# Side-chain swaps in a nanobody against a Gar1-like protein

The target is a Gar1-like small nucleolar RNP protein from Methanosarcinales.

Target sequence: MKRLGTVVQVVAQQGLLVRGDNIKPDTSLRDLPRINSVVVDKSVKRIGKVNGVIGPVKSPYITIKVFGDVSGPELKKYLNEKVYVK

Starting nanobody, numbered sequentially along the chain: QVQLVESGGGLVQAGGSLRLSCAASERISNYAYMGWFRQAPGKEREFVAAIIIRFDFTDYADSVKGRFTISRDNNKNTISLQMNSLKPEDTAVYYCAASKSPYVRWQYGEFGHWGQGTQVTVSS

A model of the two together, with the target as the first chain:
């Protein structure tokens, strides 16, 4: 289970925005988090899928499309929490 | 076929304000990322401000934080840059940029679409 980063924004019924803290400035495009990779919390509960990697090289943002069975209140609990890809 | 057209540049005294606009040829909701970059004479193009469209999330270069505000208007298919407390160091050609790609890191030249630029000149 590889750390993806810390959730900096939650948009109900749309997704999570994650600040990538495990991506180095010289990381090549092929080594970035892959689109559609399954995102989990520290208990390996499924949250959603990687939707994109956008922003500055030193601190990219990772966008997550959440699964439909994750409720809005549940999603808000992830704010400031770390998330992972398996 | 994406076209981006900047407007609102000009000459302004230090301490003054300008508002730049960027009109897109299609709905801005189709982009993953839009932003503003600038290039001063003899320098490399540098990041100014950006918006992650789906999340309405904004980010700024440290040199402009607190002075510049990026915003969007989906109905007009535009993004804007409100520039306050302008300094001579802000003098540059300002470019609008956009990407539909899920992988956009502005330091690698990975943007697919650029405007032609608008000149901003801040006199002392």
């Amino acid at each position: 289970m590889k750390r993806l980063g810390t959730v900096v924004q939650v948009v109900a019924q749309q997704g999570l925005l994650v600040r990538g803290d495990n991506i180095k400035p010289d990381t090549s495009l092929r080594d970035l988090p892959r689109i559609n990779s399954v995102v989990v919390d520290k208990s390996v509960k499924r949250i959603g899928k990687v939707n994109g990697v956008i922003g500055p090289v030193k601190s990219p943002y990772i966008t997550i499309k959440v699964f439909g069975d994750v409720s809005g209140p549940e999603l808000k609990k992830y704010l400031n929490e770390k998330v992972y890809v398996k | 076929q994406v076209q981006l057209v900047e407007s609102g540049g000009g000459l302004v005294q230090a301490g003054g304000s300008l508002r730049l606009s960027c009109a897109a040829s299609e709905r801005i909701s189709n982009y993953a990322y839009m932003g503003w970059f600038r290039q001063a004479p003899g320098k490399e193009r540098e990041f100014v401000a950006a918006i992650i469209i789906r999340f309405d999330f904004t980010d700024y270069a440290d040199s402009v934080k607190g002075r510049f505000t990026i915003s969007r208007d989906n109905n007009k298919n535009t993004i804007s840059l409100q520039m306050n407390s302008l300094k001579p160091e802000d003098t540059a050609v300002y470019y609008c940029a956009a990407s539909k790609s899920p992988y956009v890191r502005w330091q690698y030249g990975e943007f697919g679409h650029w405007g032609q630029g608008t000149q901003v000149t801040v006199s002392s």

All structures here are predictions, and every statement about binding was computed from them rather than measured.

## Trial 1: position 102

Swapping P to G at position 102, in CDR3, left predicted binding about unchanged. Proline had rested against target I35 and formed a backbone hydrogen bond with target V53. Glycine gave up the I35 contact but kept the bond, suggesting that the main chain mattered more here than the ring. The starting design remained the baseline.

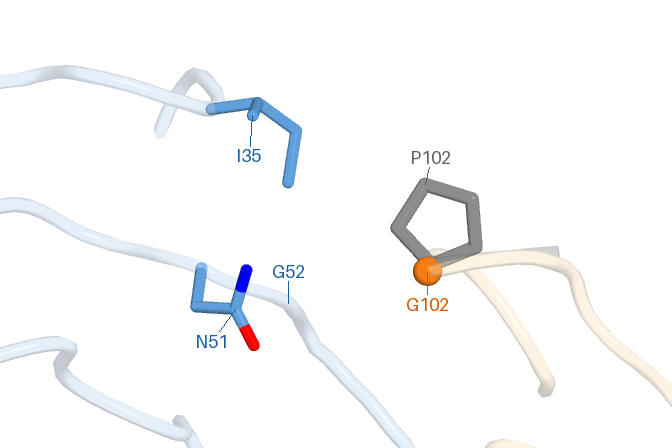
P to G at position 102 near target I35, N51 and G52, with the old side chain gray, the new one orange and target residues blue. Dashes in these pictures mark polar contacts in a single prediction; the text goes by what most predictions agree on, which may be fewer bonds.

## Trial 2: position 57

The swap of F to K at position 57, in CDR2, gave a predicted gain. Like phenylalanine, lysine lay against target L17 and Y61, and nanobody F55 added a contact with target Q9. Lysine's long carbon chain can cover a hydrophobic surface while its charged tip stays in water, which may have suited this spot. K57 joined the baseline.

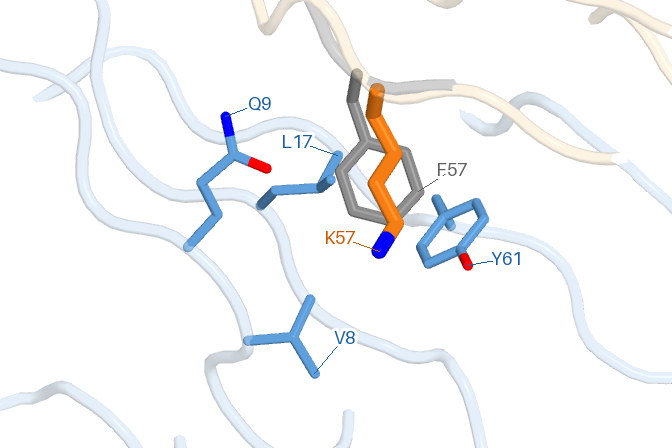
F to K at position 57, beside target Q9, L17 and Y61.

## Trial 3: position 33

With Y to W at position 33, in CDR1, the design scored about level with the baseline. Both rings leaned on target I54, which nanobody W106 now reached too. The extra aromatic surface apparently offered no net benefit, and tyrosine stayed.

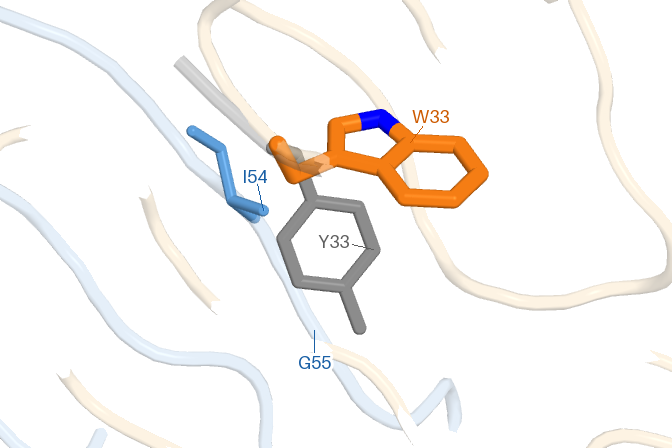
Y to W at position 33, beside target I54 and G55.

## Trial 4: position 55

Changing F to L at position 55, in CDR2, produced a large predicted loss. Phenylalanine had nestled among target Q9, V11, G15, L16, L17 and T63, with a backbone hydrogen bond to Q9. The leucine variant could not be placed reliably on the target, so its contacts were unknown. Hydrophobicity without a broad, flat ring may have been insufficient, and F55 was retained.

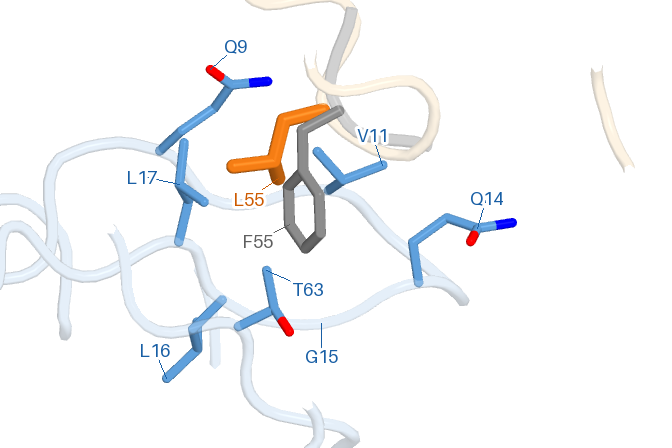
F to L at position 55, overlaid on the earlier design's pose, with target Q9, V11, L17 and T63.

## Trial 5: position 55

F to H at position 55 was predicted to diminish binding sharply. Again, no trustworthy pose emerged. Histidine is flat and aromatic, but smaller and more polar than phenylalanine. Taken with leucine, this suggested that the patch around target V11 and L17 needed size, flatness and nonpolar character together. The baseline kept F55.

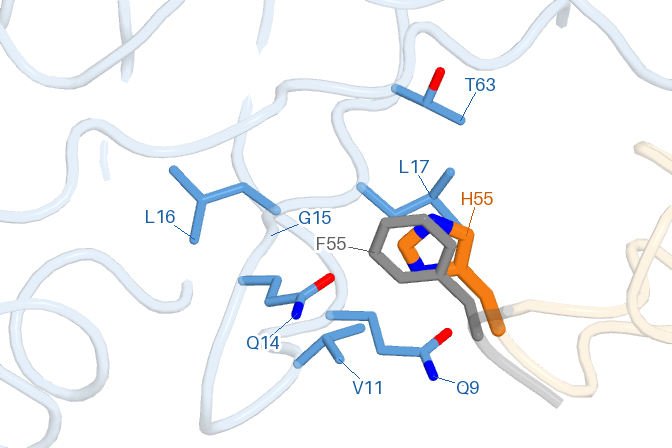
H in place of F at position 55, near target Q9, V11, L17 and T63.

## Trial 6: position 33

Y to A at position 33 was expected to enhance affinity greatly. Alanine only grazed target I54, while nanobody W106 gained contact with it. Nanobody R105 lost its hydrogen bond to the target T27 backbone, and nanobody Y108 let go of target P25 and V57.

Removing a bulky ring may have let the loops settle better. However, W106 had also reached I54 in the tryptophan variant without benefit, so that contact alone did not explain the result. A33 was carried forward.

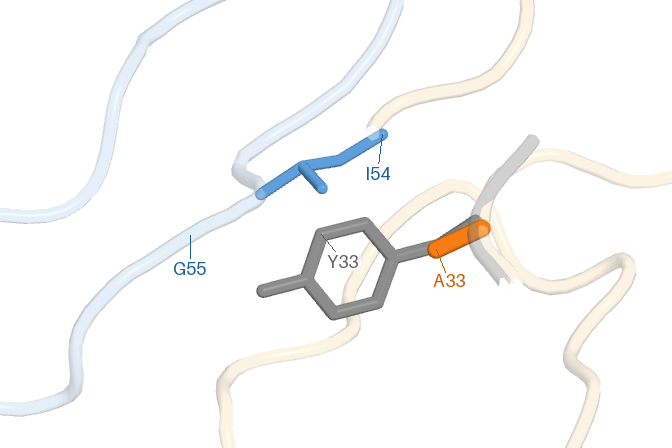
Y to A at position 33, next to target I54 and G55.

## Trial 7: position 103

Replacing Y with R at position 103, in CDR3, made little predicted difference. Tyrosine had touched target L32, I35 and V53 and hydrogen-bonded to the backbone of P33 and I35. Arginine still lay along I35 and bonded to the backbone of L29 and P33, although nanobody P102 lost its I35 contact. A long side chain ending in hydrogen-bond donors could apparently do a similar job. Y103 stayed.

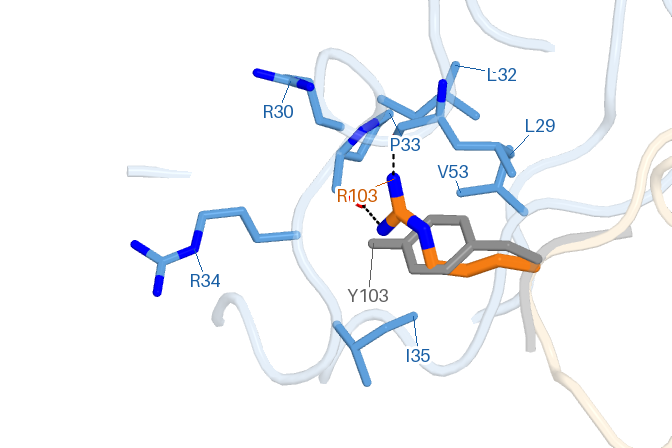
Y to R at position 103, among target L29, L32, P33, I35 and V53.

## Trial 8: position 102

P to R at position 102 came out even in the prediction. Arginine preserved the contact with target I35 and the backbone bond to V53, and it also touched and hydrogen-bonded to target N51. A new bond at a protein surface often just replaces one to water, which may be why it added nothing evident. The swap was not kept.

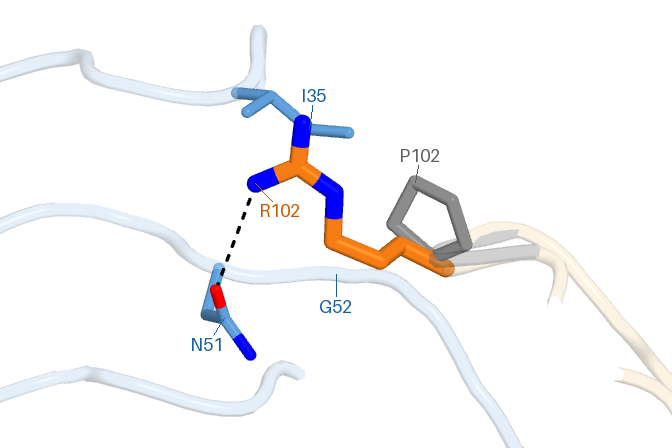
P to R at position 102, alongside target I35, N51 and G52.

## Trial 9: position 110

After E to S at position 110, in CDR3, the design came out ahead in the prediction. Neither residue touched the target consistently. Elsewhere, nanobody R105 gained a hydrogen bond to the target V57 backbone, and nanobody R54 moved against the similarly charged target K65. Nanobody F55 lost its Q9 bond and L16 contact, and nanobody D59 left target P56.

These mixed shifts gave no clear explanation, though an indirect effect on the shape of CDR3 was plausible. S110 entered the baseline.

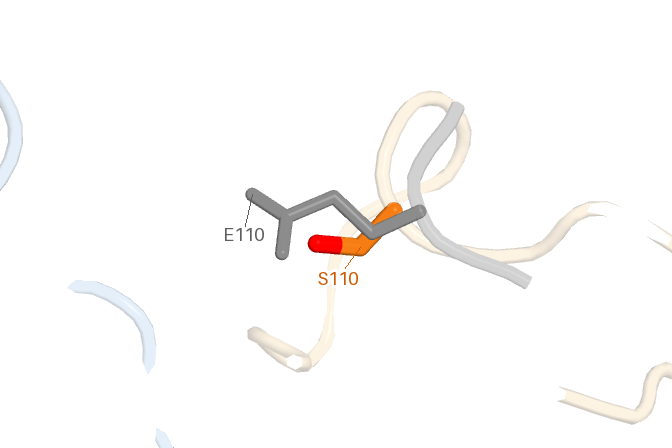
E to S at position 110, with no target residue near enough to draw.

## Trial 10: position 32

A to S at position 32, in CDR1, had no appreciable effect on predicted affinity. Both small residues merely brushed target I54, which nanobody V104 now contacted as well. The added hydroxyl found no hydrogen-bond partner on the target, and alanine remained.

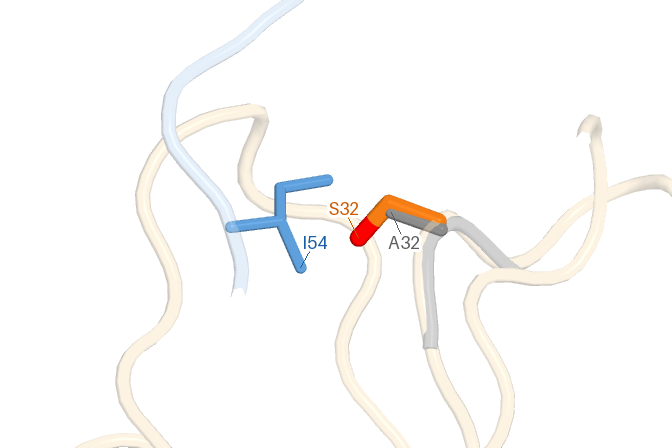
A to S at position 32, near target I54.

## Trial 11: position 54

The design with R to K at position 54, in CDR2, scored on a par with the baseline. Arginine had sat against target K65, positive charge near positive charge, whereas lysine only skimmed target V11, Q14 and N51. Nanobody F55 and D59 recovered the contacts lost in trial 9. Leaving K65 brought no evident reward, and R54 stayed.

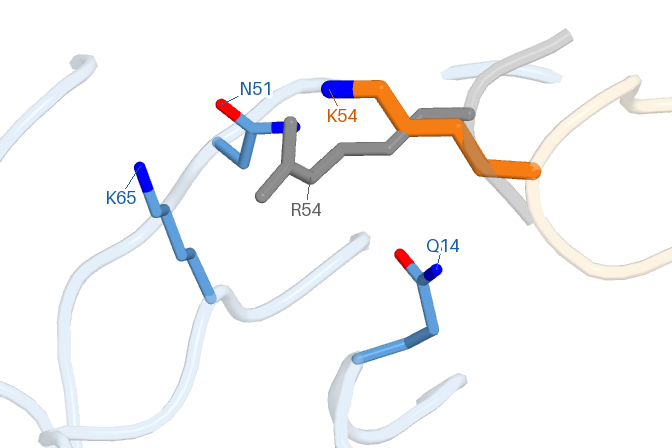
R to K at position 54, near target Q14, N51 and K65.

## Trial 12: position 106

W to V at position 106, in CDR3, was expected to reduce affinity severely. Tryptophan had spread across target I54, G55 and P56. Valine kept the contact and backbone bond with G55 but reached neither neighbor, and nanobody R105 lost its bond to target V57. Glycine leaves a strand's surface open for a broad ring, and valine was probably too small to cover it. W106 was retained.

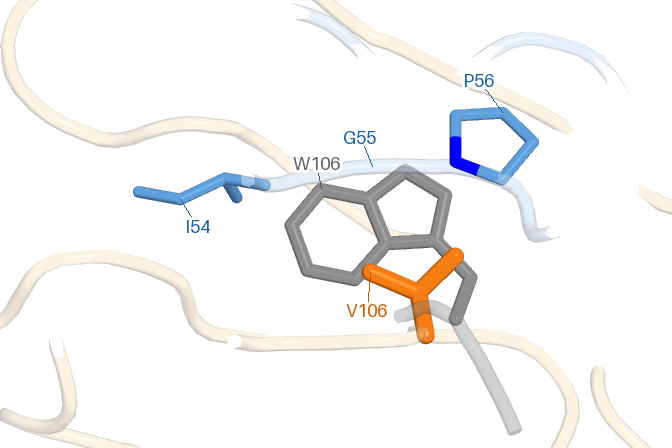
W to V at position 106, against target I54, G55 and P56.

## Trial 13: position 102

Predicted binding held steady with P to T at position 102. Threonine traded target I35 for contact with N51 and a hydrogen bond to its backbone, while nanobody Y103 also lost touch with I35. As with glycine and arginine, the backbone bond to target V53 survived, which probably explained this position's tolerance. Proline stayed in the baseline.

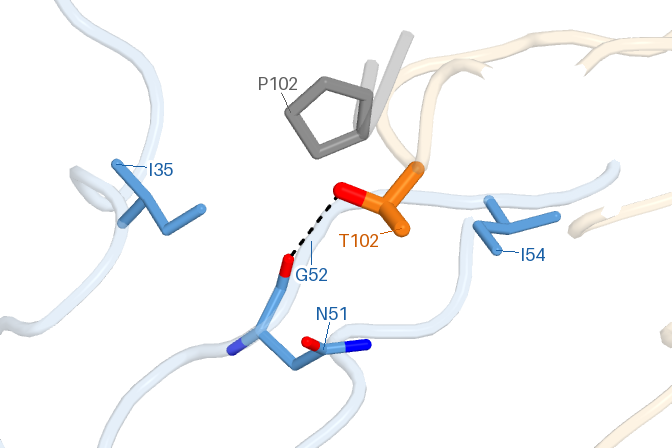
P to T at position 102, near target I35, N51, G52 and I54.

## Trial 14: position 52

I to R at position 52, in CDR2, scored far below the baseline. Isoleucine had met target I54 in a nonpolar contact, and the arginine variant yielded no dependable pose. A long, charged side chain may have been hard to accommodate against this hydrophobic surface. The swap was dropped.

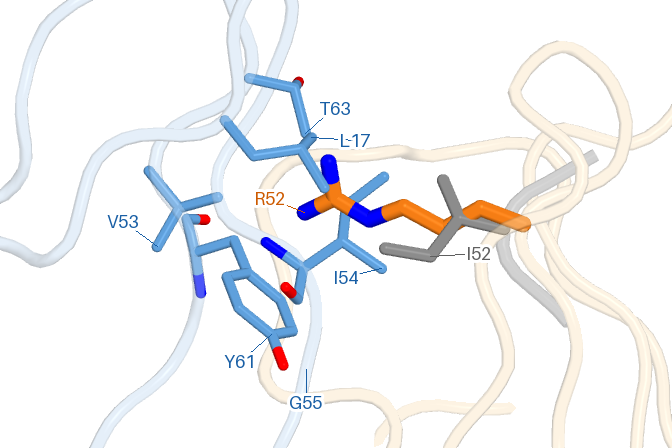
R replacing I at position 52, superimposed on the earlier design's pose, with target L17, I54, Y61 and T63.

## Trial 15: position 52

Swapping I to F at position 52 brought a large predicted loss. Phenylalanine kept target I54 and also reached L17, G55 and Y61, while nanobody R54 parted from target K65. More contact did not mean a better fit. Since charged and nonpolar replacements both fared poorly, excess bulk was the likeliest shared cause. I52 remained.

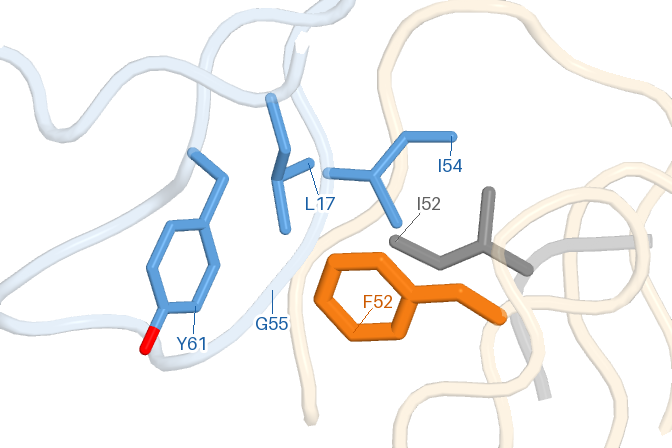
I to F at position 52, among target L17, I54, G55 and Y61.

## Trial 16: position 103

With Y to G at position 103, the design came out behind in the prediction. Glycine hardly reached target V53 and gave up tyrosine's contacts with L29, L32 and I35, along with its hydrogen bonds. Nanobody P102 lost target I35, and nanobody V104 lost its backbone bond to V53. A long side chain, whether tyrosine or arginine, seemed to steady this stretch of CDR3. Y103 was kept.

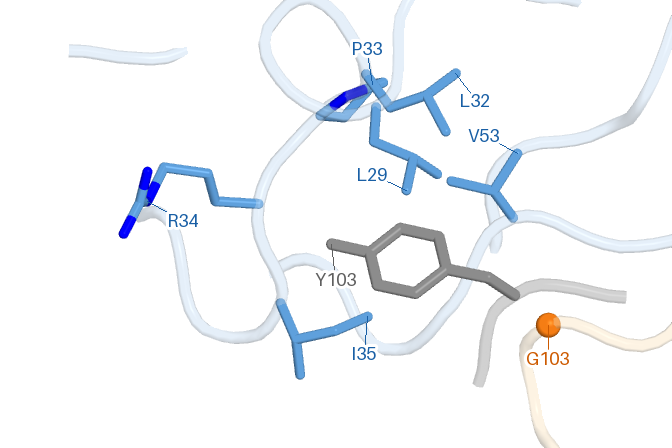
Y to G at position 103, facing target L29, L32, P33, I35 and V53.

## Trial 17: position 104

V to Y at position 104, in CDR3, was predicted to diminish binding markedly. Tyrosine kept valine's backbone bonds to target V53 and G55 and added contact with I54. Nanobody R105 exchanged its bond to the target V57 backbone for one to P25. The large ring may have displaced the loop, though the contacts did not account for so big a drop. Valine stayed.

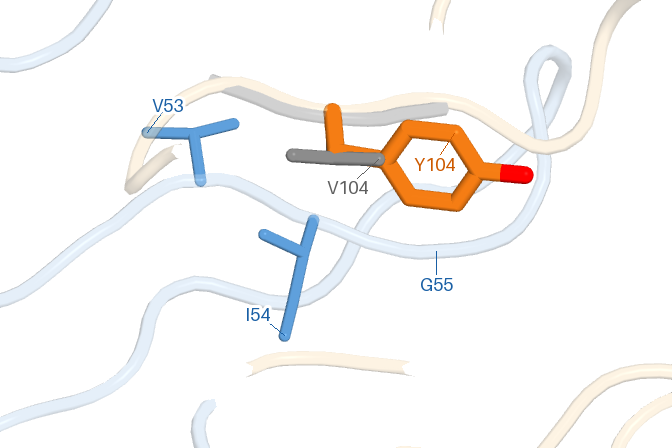
V to Y at position 104, beside target V53, I54 and G55.

## Trial 18: position 54

R to H at position 54 was neutral in the prediction. Histidine left target K65 and made only glancing contact with Q14. With arginine, lysine and histidine all faring alike, this side chain appeared to contribute little. The baseline was unchanged.

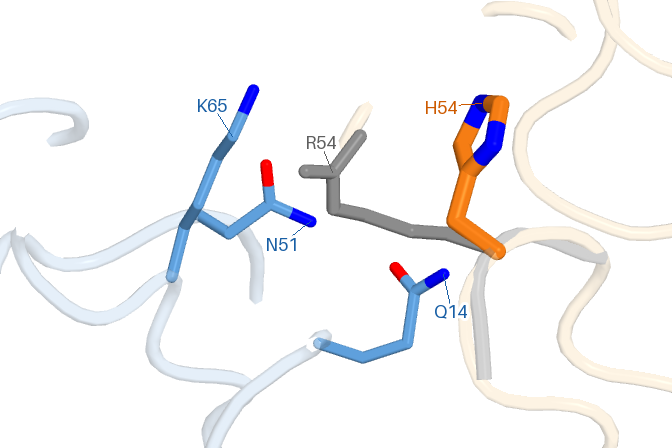
R to H at position 54, close to target Q14, N51 and K65.

## Trial 19: position 104

The swap of V to I at position 104 scored about the same as the baseline. Like tyrosine, isoleucine preserved the backbone bonds to target V53 and G55 and touched I54, so those contacts could not explain the difference between them. A compact, beta-branched side chain, well suited to an extended backbone, was probably what counted. V104 remained.

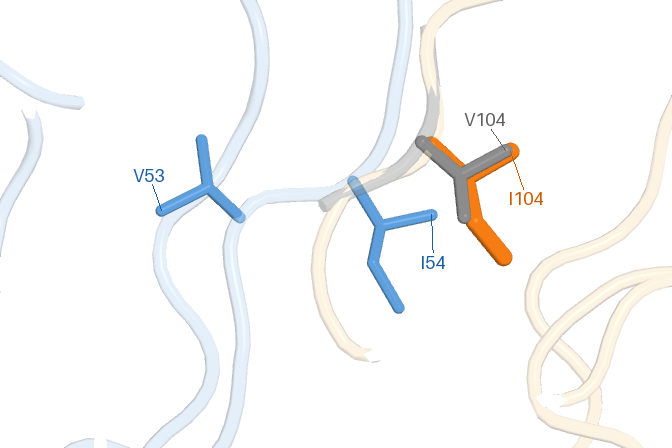
V to I at position 104, next to target V53 and I54.

## The final design and what the target favors

The best design came from trial 9 and combined F to K at position 57, Y to A at position 33 and E to S at position 110. It had a confidently modelled interface and scored far above the starting nanobody.

Final sequence: QVQLVESGGGLVQAGGSLRLSCAASERISNYAAMGWFRQAPGKEREFVAAIIIRFDKTDYADSVKGRFTISRDNNKNTISLQMNSLKPEDTAVYYCAASKSPYVRWQYGSFGHWGQGTQVTVSS

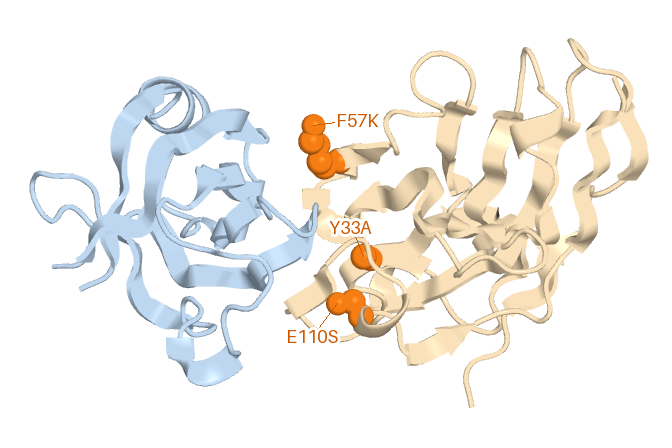
The final complex, with the target pale blue, the nanobody pale orange and the side chains that differ from the start as orange spheres.

The predictions favor a binder whose CDR3 pairs, backbone to backbone, with the target strand at V53 and G55. On the nanobody, this calls for compact V or I at 104 and a broad W at 106 to cover target I54 through P56. Position 103 needs a long side chain, Y or R, that can lie against target I35 and hydrogen-bond to the nearby loop backbone.

In CDR2, the predictions favor F55 on the patch around target V11 and L17, I52 against target I54, and K over F at 57. They also prefer alanine to an aromatic ring at 33, and serine to glutamate at 110, away from the contact surface. Positions 32, 54 and 102 tolerated every swap tried.

The changes to avoid, according to the predictions, are added bulk at 52, a large ring at 104, a smaller or more polar residue at 55, and trimming the side chain at 103 or 106.